# Designing a minibinder against an immunity protein 63 domain

The target is an immunity protein 63 domain-containing protein from Thalassospira.

Target sequence: MIPEYENILSSIKPPLADVGFCLIDNSDFLAEFETTDGWKIKFEGERYYRPLIEISITPPEEDDGYSVRILMECFWEVKGGKSTPPTAVNQANFINERLRGWISKKENYEIYYKKKNEVIGG

Starting binder: GIDFSAFTSPLGQKAVSLFKKTLSLLKSEEQRQHLIDRMRSLEKNGPKDKKKIEDFIMFLKRLKAHVQ

Backbone model:
């Protein structure tokens, strides 16, 4: 990634590596991670709106990613705790600590799409 | 210009409203022109495409929160 995004990328690598995500591609505004069983993470920057970021996770054999920001909101809404600010590091820590078990359960995708629709509508 | 009447659905009208609001917050001409170009691309390629409109709304909300 460009220097502005490389510092952020460096901060998310350790928590992602701890749960098996290896960096497989790194271009100016996109870094991609993958596990051996086919989970993918995209870390996307914005050329014109720096330092805006998007982090998405794609389960094996799916084409579309899921916004980690929305997944965090879904998780904390169900659990009743306070969501952390969605910094890149907090999203990576959430993936490391919470997300793997939750998103592996396909019933939780309805909760995600309901929350996504609320965010779009609001 | 952009033909906003191409966005006939309620979701499309929300995208138009959020686009205009977000555009008014951008100070940089380069950023403003890029956002206009993205909206024109949506008008040309998917003014009734629910997924493309939803993705654009999600982007606009992140951008608006960042620049406010």
């Amino acid at each position: 990634m460009i220097p502005e995004y490389e510092n952020i990328l460096s901060s998310i690598k350790p928590p992602l590596a701890d749960v098996g995500f290896c960096l497989i591609d790194n271009s100016d505004f996109l870094a991609e991670f993958e596990t051996t069983d086919g989970w993918k993470i995209k870390f996307e920057g914005e050329r014109y709106y720096r330092p805006l970021i998007e982090i998405s996770i794609t389960p094996p054999e799916e084409d579309d990613g899921y916004s980690v920001r929305i997944l965090m909101e879904c998780f904390w809404e169900v659990k009743g705790g306070k969501s952390t600010p969605p910094t890149a590091v907090n999203q990576a820590n959430f993936i490391n600590e919470r997300l793997r078990g939750w998103i592996s359960k396909k019933e939780n995708y309805e909760i995600y799409y309901k929350k996504k629709n609320e965010v779009i509508g609001g | 210009g952009i033909d906003f009447s191409a966005f006939t659905s309620p979701l499309g009208q929300k995208a138009v409203s959020l686009f205009k609001k977000t555009l008014s917050l951008l100070k940089s001409e380069e950023q403003r022109q890029h956002l206009i170009d993205r909206m024109r691309s949506l008008e040309k390629n998917g003014p009734k495409d629910k997924k493309k409109i939803e993705d654009f709304i999600m982007f606009l909300k992140r951008l608006k929160a960042h620049v406010q």

All structures and binding effects described here are computed predictions rather than measurements.

1. Problem: With the starting binder as the template, what does E54K/D55A in helix 3 do? Solution: Predicted stability of the complex is essentially unchanged, and the template stays. Binder Lys54 rests against target Ile120 as Glu54 does, and neither Asp55 nor Ala55 has a lasting target contact. The aliphatic stem shared by glutamate and lysine may be enough for this packing.

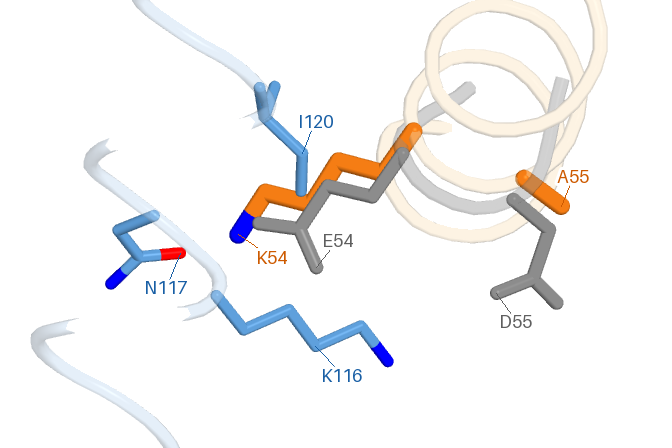
E54K/D55A near target Lys116, Asn117 and Ile120, with old side chains gray, new ones orange and target residues blue. These views use one predicted model apiece and draw its polar contacts as dashes; the text counts only contacts that most of the models share.

2. Problem: How does I53V, in helix 3, affect the complex? Solution: It makes no appreciable predicted difference and is not adopted. Neither isoleucine nor the smaller valine engages the target steadily from this position, so trimming the side chain removes no persistent contact.

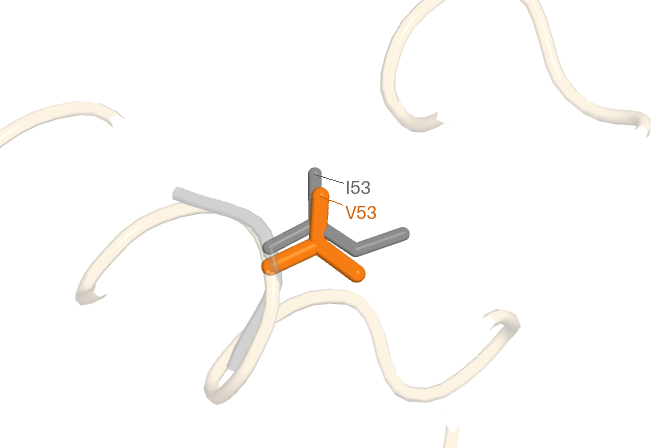
I53V, with no target residue near enough to be drawn.

3. Problem: What follows from K14Q in helix 1? Solution: The mutant is predicted to be about level with the template, which is retained. Binder Lys14 touches target Gly121 and hydrogen-bonds to its backbone. Gln14 bonds to the backbone of target Ile120 instead, and binder Lys61 gains a bond there too. The exchange appears roughly even.

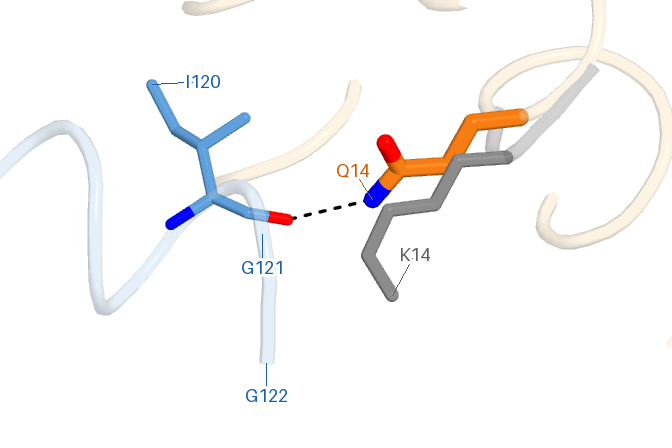
K14Q beside target Ile120, Gly121 and Gly122.

4. Problem: What is the effect of H34V in helix 2? Solution: This substitution is predicted to stabilize the complex, and the mutant becomes the template. Binder Val34 lies against target Tyr48 and Tyr49 as His34 does, but gives up the hydrogen bond to Tyr49. Binder Leu26 and Arg38 now also meet that ring. A compact hydrophobic residue may let its neighbors close around the tyrosine, outweighing the lost bond.

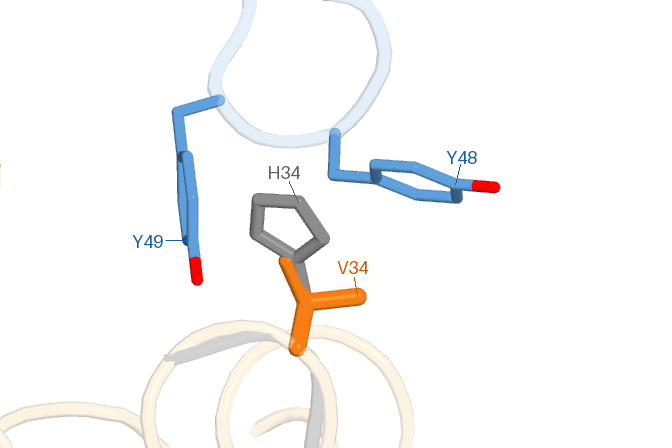
H34V with target Tyr48 and Tyr49.

5. Problem: How does the helix 2 mutant V34K/R38Y fare? Solution: It is predicted to destabilize the complex and is set aside. Binder Lys34 keeps valine's contact with target Tyr48 but loses Tyr49. Binder Arg38 forms a salt bridge with target Glu46 and leans on Tyr49, whereas Tyr38 finds no steady partner. Either loss could matter, and this mutant cannot separate them.

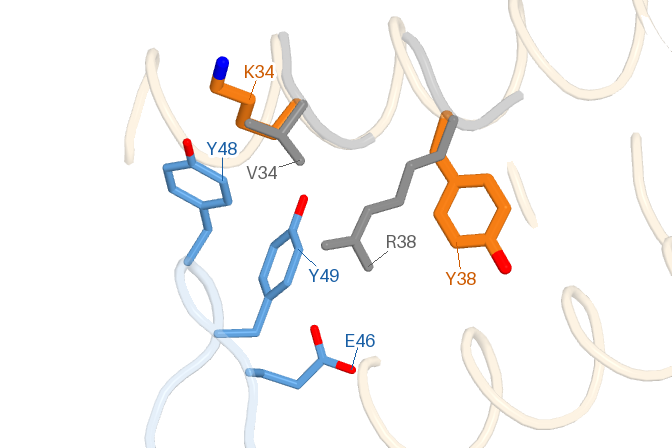
V34K/R38Y near target Glu46, Tyr48 and Tyr49.

6. Problem: What does E30V/D55N/H66Q, spanning helices 2 and 3, do? Solution: Together the substitutions are predicted to stabilize the complex, and all three enter the template. Binder His66 sits against target Pro51 and Leu52; Gln66 keeps Leu52 and hydrogen-bonds to the backbone of target Tyr49 and Arg50. Binder position 30 still touches target Tyr48, position 55 still only grazes target Lys116, and binder Leu26 leaves target Tyr49. A flexible amide plausibly suits the backbone of this loop, although its contribution is not isolated.

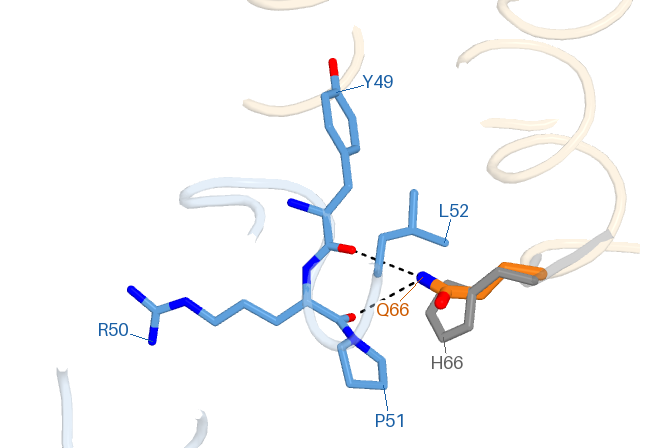
H66Q alongside target Tyr49, Arg50, Pro51 and Leu52.

7. Problem: What happens with V34E/F59Y/L63A in helices 2 and 3? Solution: The combination is predicted to destabilize the complex severely, so the template stands. In the template, binder Val34 contacts target Tyr48 and Tyr49, while binder Phe59 and Leu63 both cover target Tyr49 and Leu52. The mutant cannot be placed reliably on the target, leaving its contacts unknown. Adding a charge and a hydroxyl while shortening leucine probably disrupts this hydrophobic cluster.

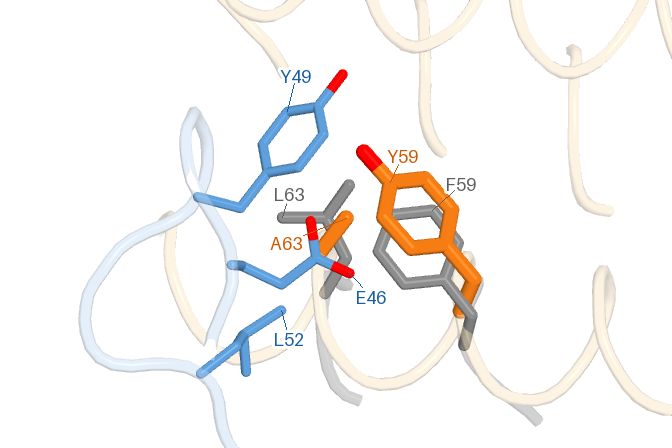
F59Y/L63A overlaid on the template's pose, with target Glu46, Tyr49 and Leu52.

8. Problem: What does R38H, in helix 2, do alone? Solution: It is predicted to destabilize the complex strongly and is discarded. Binder His38 maintains neither arginine's salt bridge to target Glu46 nor its contact with Tyr49, and binder Leu63 loses target Leu52. Histidine is shorter and mostly neutral. Since Tyr38 also makes no lasting contact, the position seems to need reach combined with positive charge.

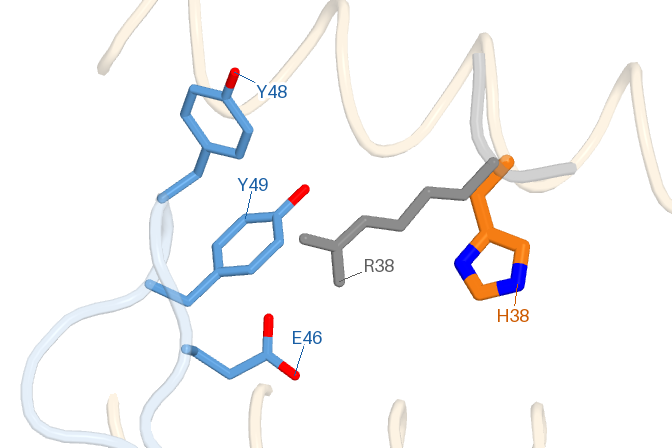
R38H with target Glu46, Tyr48 and Tyr49.

9. Problem: How does L11M/S28D, in helix 1 and a loop, compare with the template? Solution: The pair is predicted to stabilize the complex and is carried forward. Binder Leu11 only brushes target Ile120, whereas Met11 settles against it. Binder position 28 has no steady target contact as serine or aspartate. Methionine's longer, flexible chain offers the likelier explanation, but an indirect effect of Asp28 remains possible.

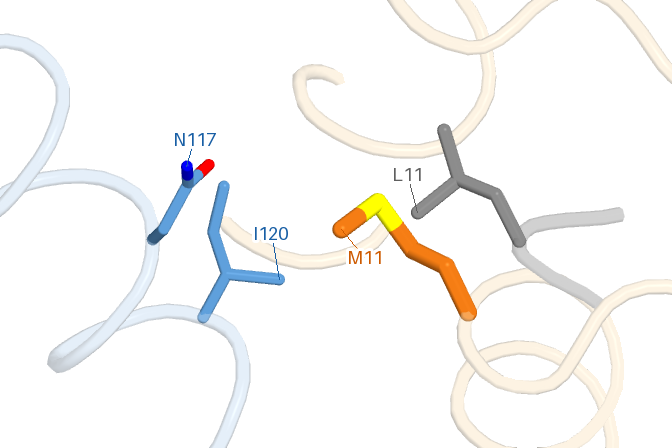
L11M near target Asn117 and Ile120.

10. Problem: What results from Q31M in helix 2? Solution: A large destabilization of the complex is predicted, and binder Gln31 stays. Met31 preserves both the packing against target Tyr49 and the hydrogen bond from its own backbone to that residue. What disappears is glutamine's bond to the backbone of target Tyr48. Methionine is similar in size but has no amide, which suggests that this bond is an important anchor.

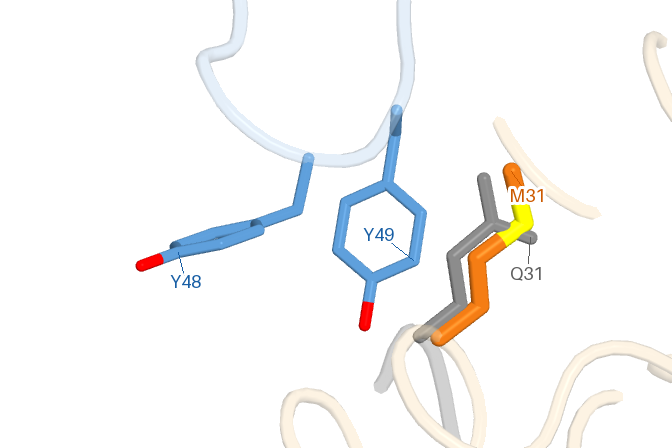
Q31M beside target Tyr48 and Tyr49.

11. Problem: How does the complex respond to F59E/K61R/L63K in helix 3? Solution: These substitutions are predicted to destabilize it greatly, and none is kept. The template's Phe59 and Leu63 cover target Tyr49 and Leu52, while its Lys61 lies along target Val119 and Ile120 and bonds to the backbone of Val119 and Gly122. No dependable binding geometry emerges for the mutant. Placing charges on a hydrophobic patch is a likely cause, and the effect of Arg61 cannot be separated.

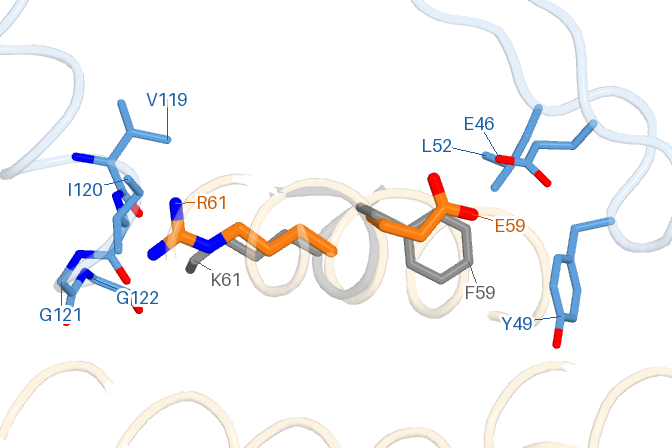
F59E/K61R overlaid on the template's pose, with target residues including Tyr49, Leu52, Val119 and Ile120.

12. Problem: What does R38H do now that the template carries Met11 and Asp28? Solution: Again it is predicted to destabilize the complex strongly, so binder Arg38 remains. The links to target Glu46 and Tyr49 vanish as before, this time along with the bond from binder Gln66 to the backbone of target Arg50. The secondary losses differ between backgrounds, pointing to arginine's own contacts as the common cause.

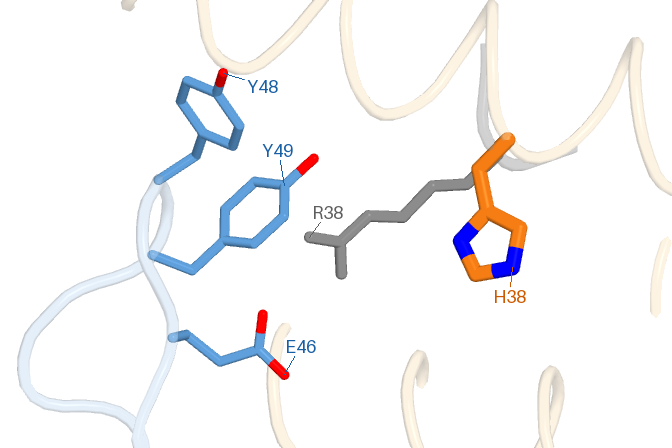
R38H near target Glu46, Tyr48 and Tyr49.

13. Problem: What is the consequence of E54F in helix 3? Solution: The substitution is predicted to destabilize the complex sharply and is dropped. Binder Phe54 touches target Lys116, Val119 and Ile120 but forfeits glutamate's salt bridge to Lys116. Binder Met58 and Lys61 both lose target Ile120, and Lys61 also loses its bond to the Val119 backbone. Because Lys54 is tolerated in mutant 1, albeit in another background, crowding by the ring may explain more than the lost charge does.

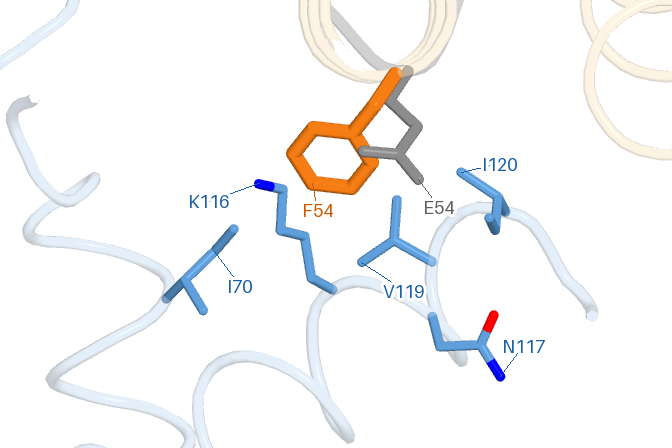
E54F among target Ile70, Lys116, Asn117, Val119 and Ile120.

14. Problem: How does L63M, in helix 3, fare? Solution: Though conservative, it is predicted to destabilize the complex greatly, and the template is unchanged. Binder Leu63 contacts target Tyr49 and Leu52, but Met63 meets only Tyr49. Binder Gln66 also loses its bond to the backbone of target Leu52. Leucine's branched shape apparently provides a fit that hydrophobicity alone does not.

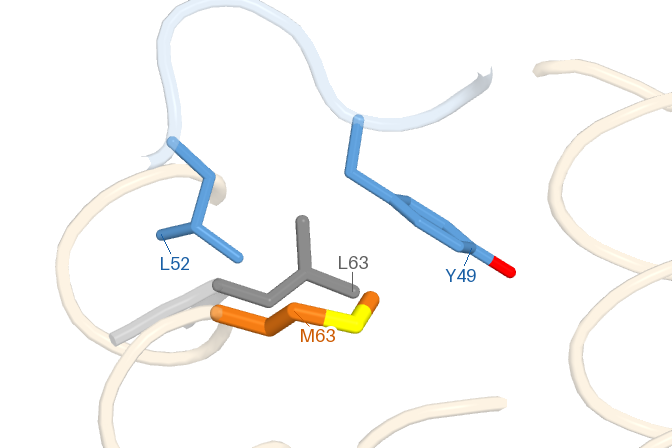
L63M with target Tyr49 and Leu52.

15. Problem: What does V30E/N55S/Q66F, in helices 2 and 3, do? Solution: The prediction is a large destabilization of the complex, so the template holds. Binder Phe66 rests on target Pro51 and Leu52 but cannot make glutamine's bonds to the backbone of Tyr49, Arg50 and Leu52. Binder Glu30 still touches target Tyr48, Ser55 loses the glancing contact with target Lys116, and binder Phe59 leaves target Leu52. The missing hydrogen bonds are the leading suspect, though the other substitutions may contribute.

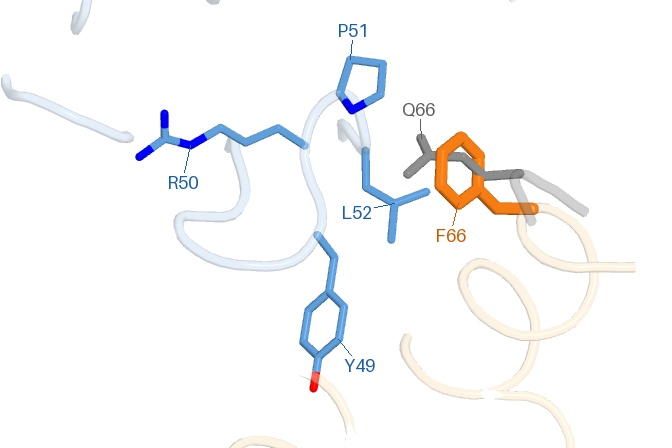
Q66F alongside target Tyr49, Arg50, Pro51 and Leu52.

16. Problem: What follows from V30E/M58Y in helices 2 and 3? Solution: This mutant is predicted to destabilize the complex and is not adopted. Binder Tyr58 keeps methionine's contacts with target Ile70, Val119 and Ile120, adding Arg69 and a hydrogen bond to Ser67, while binder Glu30 retains target Tyr48. However, binder Lys51 loses its salt bridge to target Asp64, binder Lys61 its bond to the target Gly122 backbone, and binder Leu63 its contact with target Leu52. The bulkier ring may shift helix 3, but Glu30 could share responsibility.

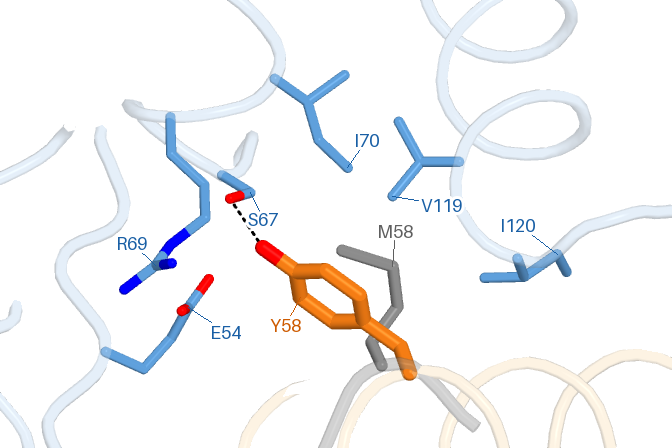
M58Y among target Glu54, Ser67, Arg69, Ile70, Val119 and Ile120.

The best design overall is mutant 9, which carries L11M/S28D/E30V/H34V/D55N/H66Q and is predicted to form a far more stable complex than the starting binder.

Final binder: GIDFSAFTSPMGQKAVSLFKKTLSLLKDEVQRQVLIDRMRSLEKNGPKDKKKIENFIMFLKRLKAQVQ

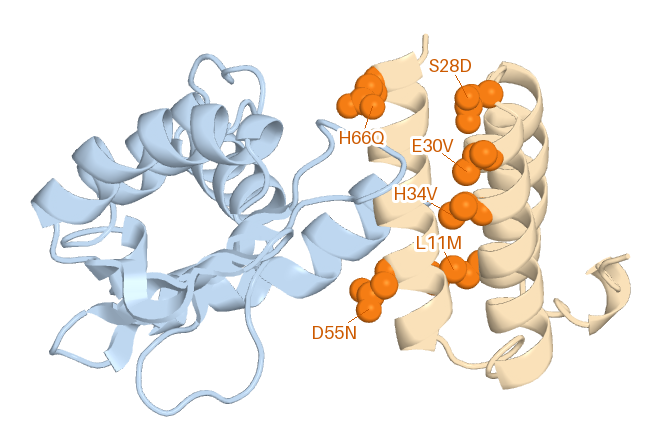
The final complex, with the target pale blue, the binder pale orange and side chains that differ from the start as orange spheres.

The predictions favor a binder that holds two regions of the target. At the loop from target Glu46 to Leu52, they favor a compact hydrophobic residue, valine, at binder position 34, with binder Phe59 and the branched Leu63 covering target Tyr49 and Leu52. Binder Val30 adjoins target Tyr48, though its individual value is untested. Polar anchors surround this patch: the amides of binder Gln31 and Gln66 bond to the target backbone, and the long, positive binder Arg38 reaches target Glu46.

Around target Val119 and Ile120, the favored design uses flexible or aliphatic side chains at binder Met11, Ile57 and Met58, while binder Lys14 and Lys61 bond to nearby target backbone. Binder Lys51, Glu54 and Arg62 form salt bridges with target Asp64, Lys116 and Glu54, respectively.

The predictions argue against charges in the hydrophobic cluster at binder positions 34, 59 and 63, nonpolar replacements for the anchoring glutamines, and loss of Arg38. They also disfavor an aromatic ring at binder position 54 and possibly at 58, where new contacts come at the expense of those made by other residues.